Interviewer: The target is galactose oxidase from Rotaria, possibly just one domain: MTRTRAAHTAILLSSGKVLVTGGETYPNVWASCEIYDPSTGKWNNVTSMTEERSSHTTTLLKSGKVLATGGYGNTRSWDSSEIYDPSTGKWNPSARLSKARVYHTATLLNSGKVLVIGGE

The starting design is a 77-residue minibinder: MSLSKLSPDKRAVAKALKKLAEKGDSLTPREIRKIMREAAKALKKSDGAEEEFIIEVEFKNGKKKKTLTFYIIILNV

In silico complex, binder last:
């Protein structure tokens, strides 16, 4: 990683690359993301999330896109989610939780929906 | 209660809730079993269209009571 991060997410993409999102370096919470390419050993920056997120979850969807859910930012906890599209390298807003969540879990269901459970 | 009577998504909710409860350091096996009984009741009573479940479990010890609340959301993405 080109940036020190704690409480970030790291997720293996269908391409075999690793997407790293958000996290914090006190006192800052990051929206920035990086991709690690194991074939080159290099990190590259990608488009930032819409919101800075720490203690959020990322879930690989059946489409190969990545859902980032909840977490806390610099001023508040989030009930928002957003989807990363590896083919465009961009994040787009997605479904909202009924309540802001941190430290939750997120699980892809066989139906293609995402289960969010627990947290604060 | 038998999970086979729940929809596939609701069975997955119950399974995930059990894993979450088992990770909790403060919960006994008896408390986890009560959580699962109440979850199964709530999931069975819900309409199939519900995407949000709030499961409240009350524990009583004489005149004191403790309530745990679990928030469960199924996102259609």

How does it sit?

Designer: Every structure and binding outcome here is computed, not measured. The binder's second strand pairs with a target strand, with Tyr71, Ile73 and Leu75 hydrogen-bonding to the backbone of target Gly118, Val116 and Val114. Its first helix touches target Leu109, Leu115 and Ile117. This design is our first template.

Interviewer: Is L20I+I72R a gain or a loss for binding?

Designer: A large predicted loss, with no reliable pose. Leu20 in the first helix and Ile72 in the pairing strand both rest on target Ile117. Arginine probably suits that oily surface poorly, though either change could be responsible.

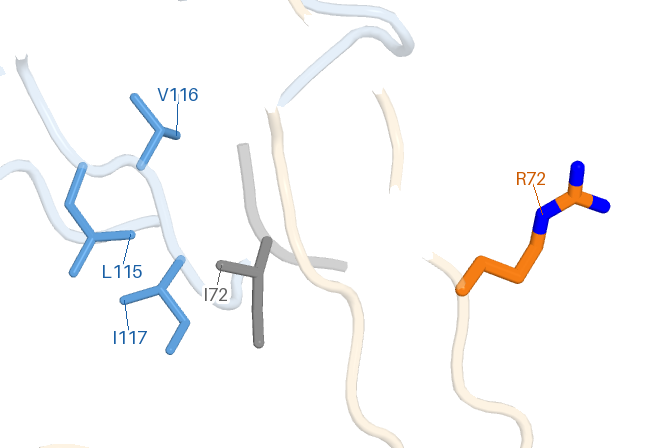
I72R on the template's pose near target Leu115 and Ile117, with the old side chain gray, the new orange and the target blue. Dashes in these pictures mark polar contacts in a single prediction; the discussion ignores those that don't recur across predictions.

Interviewer: True or false: A16I+V77D strengthens binding.

Designer: False; predicted binding is far weaker, and the placement becomes uncertain. Helical Ala16 only grazes target Leu115 and Ile117, while terminal Val77 sits against target Leu61 and Leu67, where burying a charge is plausibly costly.

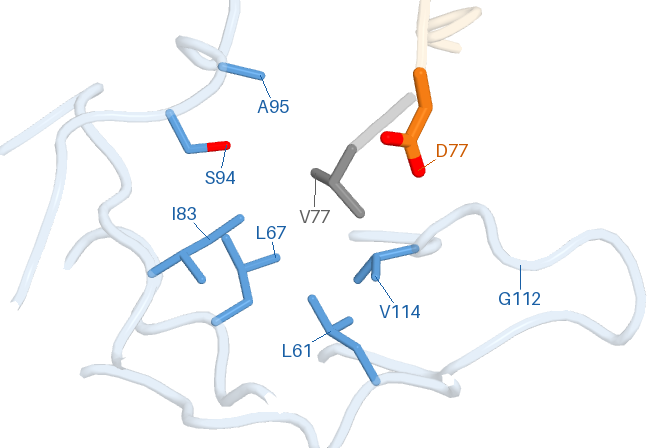
V77D on the template's pose near target Leu61, Leu67 and Ile83.

Interviewer: Would G48L+I74V help or hurt?

Designer: Help greatly, by prediction, so this becomes the template. Loop residue Gly48 has no steady contact, whereas leucine packs against target Leu115 and makes a backbone hydrogen bond to target Lys113. Strand position 74 still touches Lys113. The binder shifts: Asp9 and Val13 let go, while second-helix Met36 reaches target Ile117 and Gly118, and Ala40 reaches target Thr107. The added hydrophobic contact may explain the gain, but neither change is tested alone.

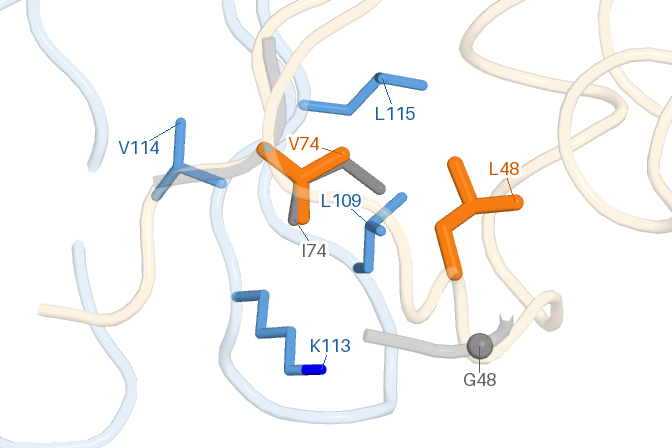
G48L+I74V beside target Leu109, Lys113 and Leu115.

Interviewer: Is R37M+V77E harmful or helpful?

Designer: Very harmful, apparently; no dependable pose is predicted. Second-helix Arg37 only brushes target Thr105. Val77 again becomes an acid beside the target's leucines, which I suspect is the problem.

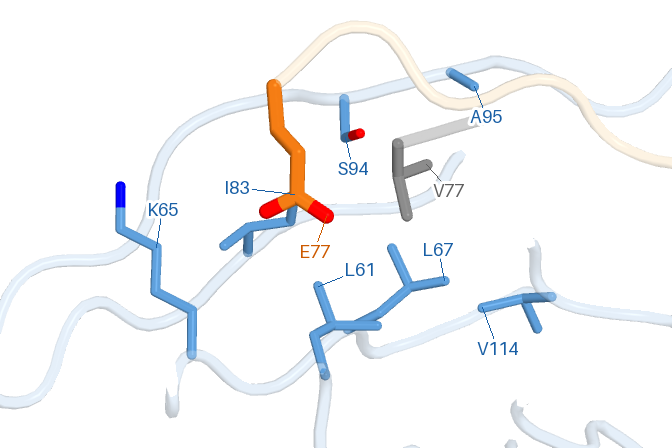
V77E on the template's pose near target Leu61, Leu67 and Ile83.

Interviewer: What happens to binding with A39L+N76S?

Designer: It is predicted to fall sharply, leaving no settled pose. Second-helix Ala39 lies at the fringe of target Ile117, and loop residue Asn76 leans on target Lys113. Leucine might crowd the interface, or serine might reach too little of it.

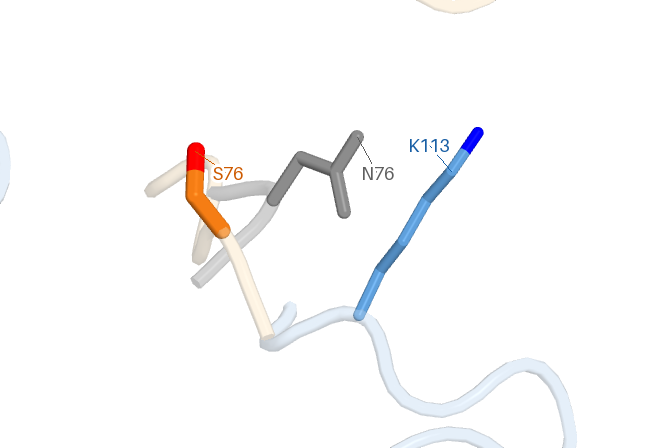
N76S on the template's pose beside target Lys113.

Interviewer: Consider D47W+I72L. Does it raise, lower or preserve binding?

Designer: It lowers predicted binding substantially. Loop residue Asp47 forms a salt bridge with target Lys113, while tryptophan finds no lasting partner. Leu72 keeps target Ile117 and adds Leu115, but the binder shifts, and Met36 and Ala40 lose their contacts. Displacing that helix may be the cost.

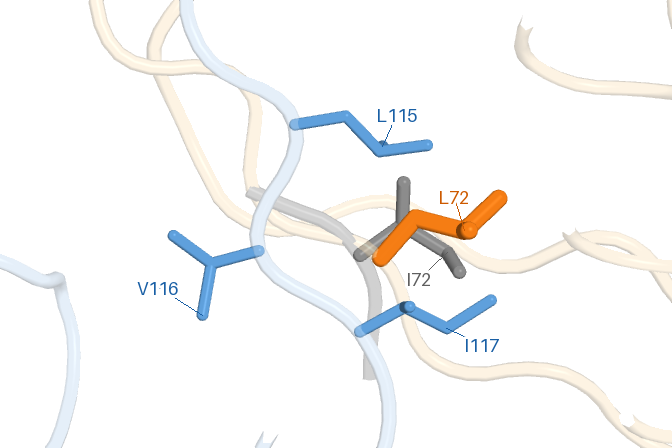
I72L beside target Leu115 and Ile117.

Interviewer: Gain or loss for T69N+I73R?

Designer: A predicted gain, and our new template. Both strand positions keep their contacts: 69 with target Glu120, and 73 with target Leu97 and the Val116 backbone. Arginine's long hydrocarbon stem can pack much as isoleucine does. Elsewhere, Leu48 adds target Leu109 and Glu52 bonds to the target Ser98 backbone, while Asp47's salt bridge and Leu75's packing disappear. These exchanges don't clearly explain the improvement.

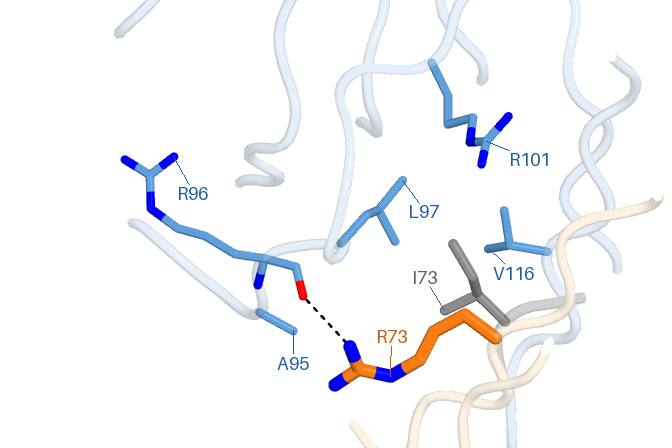
I73R near target Leu97, Arg101 and Val116.

Interviewer: True or false: I72W+L75Y improves binding.

Designer: False; the prediction is much worse, with no trustworthy placement. Ile72 covers target Ile117, and Leu75 pairs with the target Val114 backbone. Two bulky rings may keep the strands from closing together.

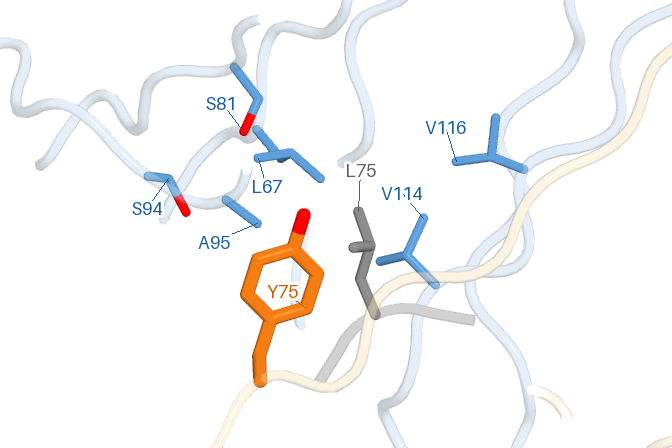
L75Y on the template's pose near target Leu67, Val114 and Val116.

Interviewer: Does R33A+F70I help or hurt?

Designer: It hurts predicted binding badly. Second-helix Arg33 lies against target Tyr103, a contact alanine loses. Strand residue Phe70 skims target Ile117, Gly118 and Gly119; isoleucine skims only Ile117. Leu48 also loses its packing, so the smaller side chains may loosen the wider fit.

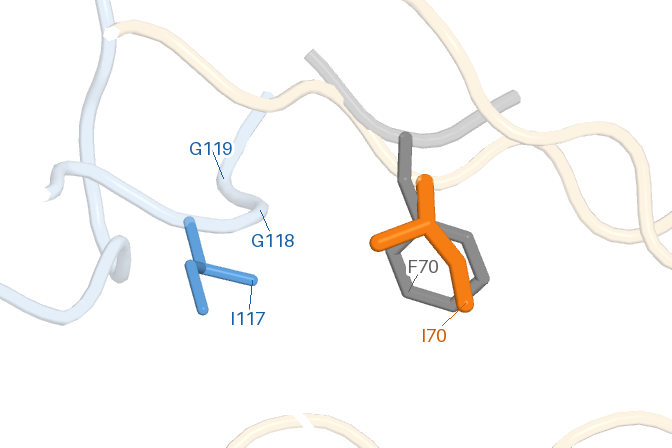
F70I beside target Ile117, Gly118 and Gly119.

Interviewer: Is I72V+R73Q harmful or helpful?

Designer: Strongly harmful, the predictions suggest. Val72 still touches target Ile117. Gln73 keeps arginine's contacts and adds hydrogen bonds to the backbone of target Arg96 and Ser98. However, Glu52 and Asn69 lose their bonds to the target backbone, which may offset the new ones.

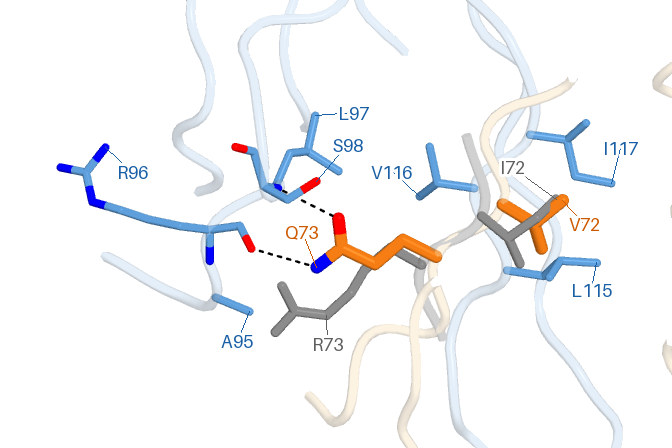
I72V+R73Q near target Arg96, Leu97, Ser98 and Ile117.

Interviewer: What does A49D+R73K do to binding?

Designer: It is expected to go down. Loop position 49 remains marginal to target Lys113, and Lys73 retains arginine's charge and contacts. Yet Asn69 leaves target Glu120, and Glu52 loses its bond to the target Ser98 backbone. Positive charge at 73 may not be enough, although Asp49 could be responsible.

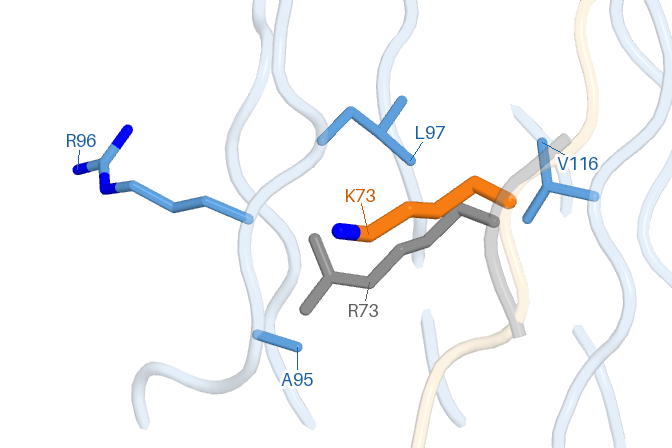
R73K near target Leu97 and Val116.

Interviewer: Take D47H+L75I. Is binding raised, lowered or preserved?

Designer: Lowered considerably, in the prediction. Asp47 now only grazes target Ser111 and Lys113, and histidine holds no steady contact. Ile75 keeps the backbone bond to target Val114 and adds packing on target Ala95. Such small differences don't explain the drop.

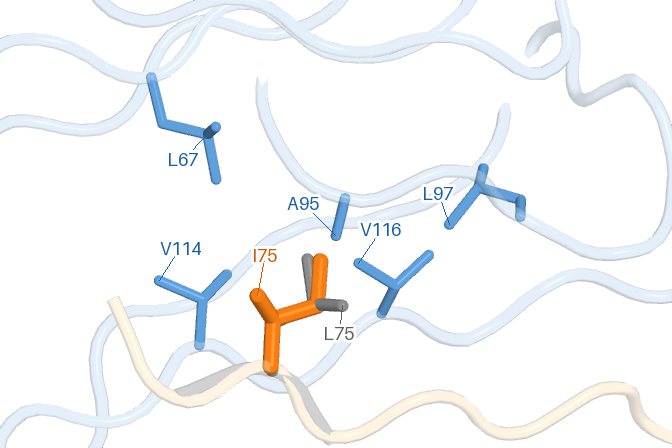
L75I near target Ala95 and Val114.

Interviewer: Is F70H+R73N a gain or a loss?

Designer: A heavy predicted loss, without a convincing pose. Phe70, at the edge of target Ile117, becomes more polar, and Arg73 loses the long stem that lies on target Leu97. Either could unsettle the pairing strand.

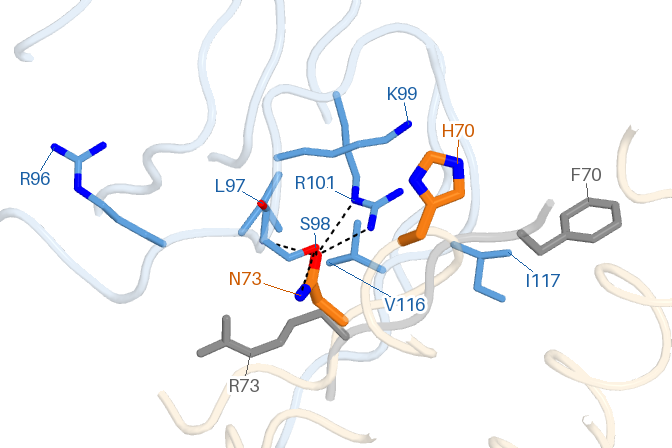
F70H+R73N on the template's pose near target Leu97, Val116 and Ile117.

Interviewer: True or false: A40Y+L48M strengthens binding.

Designer: False; modelled binding weakens greatly. Ala40 fits against target Thr107, and Leu48 against target Leu109 and Leu115, but neither replacement keeps a steady contact. The binder shifts, Met36 disengages, and the first helix returns to the target. Tyrosine may be too large for alanine's place.

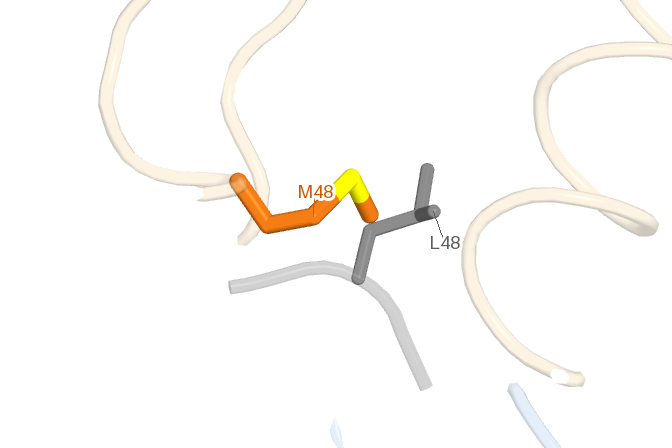
L48M, with the old binder laid onto the new pose and no target residue close enough to draw.

Interviewer: Would M36S+K44V help or hurt?

Designer: Hurt a great deal, as predicted here. Both sit in the second helix. Met36 spans target Thr105, Ile117 and Gly118, and serine loses Gly118. Position 44 keeps its backbone bond to target Asn110. Asn69 also releases target Glu120, so methionine's bulk may support that end of the strand.

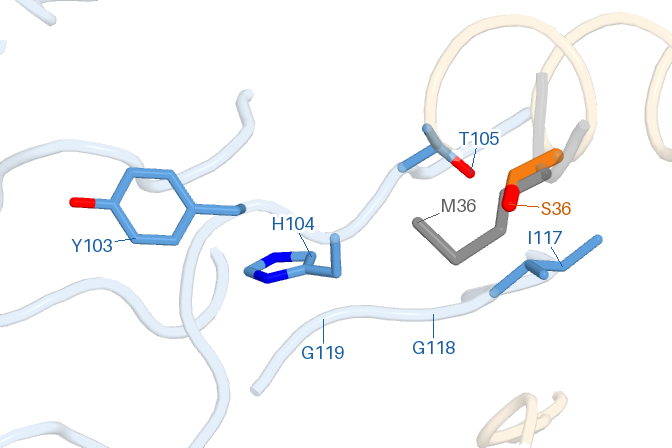
M36S near target Thr105, Ile117 and Gly118.

Interviewer: Is F70L+R73H harmful or helpful?

Designer: Apparently very harmful to predicted binding. Leu70 loses phenylalanine's slight contacts, while His73 keeps arginine's and adds target Ser98. Leu48's packing and Glu52's bond to the target Ser98 backbone vanish, hinting again at a disturbed overall fit.

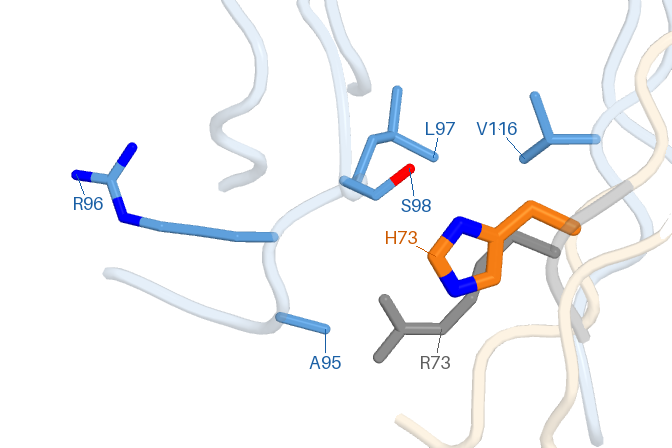
R73H near target Leu97, Ser98 and Val116.

Interviewer: Which design comes out best?

Designer: The template from round seven, carrying G48L+T69N+I73R+I74V. Its modelled interface is confident, and its predicted binding is far better than the start's.

Its sequence is: MSLSKLSPDKRAVAKALKKLAEKGDSLTPREIRKIMREAAKALKKSDLAEEEFIIEVEFKNGKKKKTLNFYIRVLNV

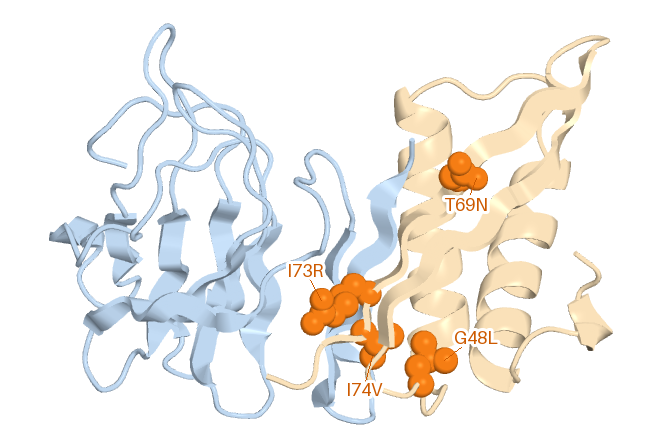
The final complex, with the target pale blue, the binder pale orange and the changed side chains as orange spheres.

Interviewer: What does this target want from a binder?

Designer: The predictions favor a strand whose positions 69, 71, 73 and 75 pair with the backbone of target Glu120, Gly118, Val116 and Val114. Around it they favor hydrophobic side chains: Leu48 on target Leu109 and Leu115, Met36 and Ile72 on target Ile117, and Val77 on target Leu61 and Ile83. A small Ala40 fits against target Thr107, long Arg73 and aromatic Tyr71 lie on target Leu97, and polar Glu52 bonds to target Ser98.

They disfavor acids at 77, bulky rings at 40, 72 and 75, and shrinking Met36. Every replacement tried for Phe70, Ile72 or Arg73 also fares worse, even conservative ones. Since all changes come in pairs, these preferences for individual positions remain inferences.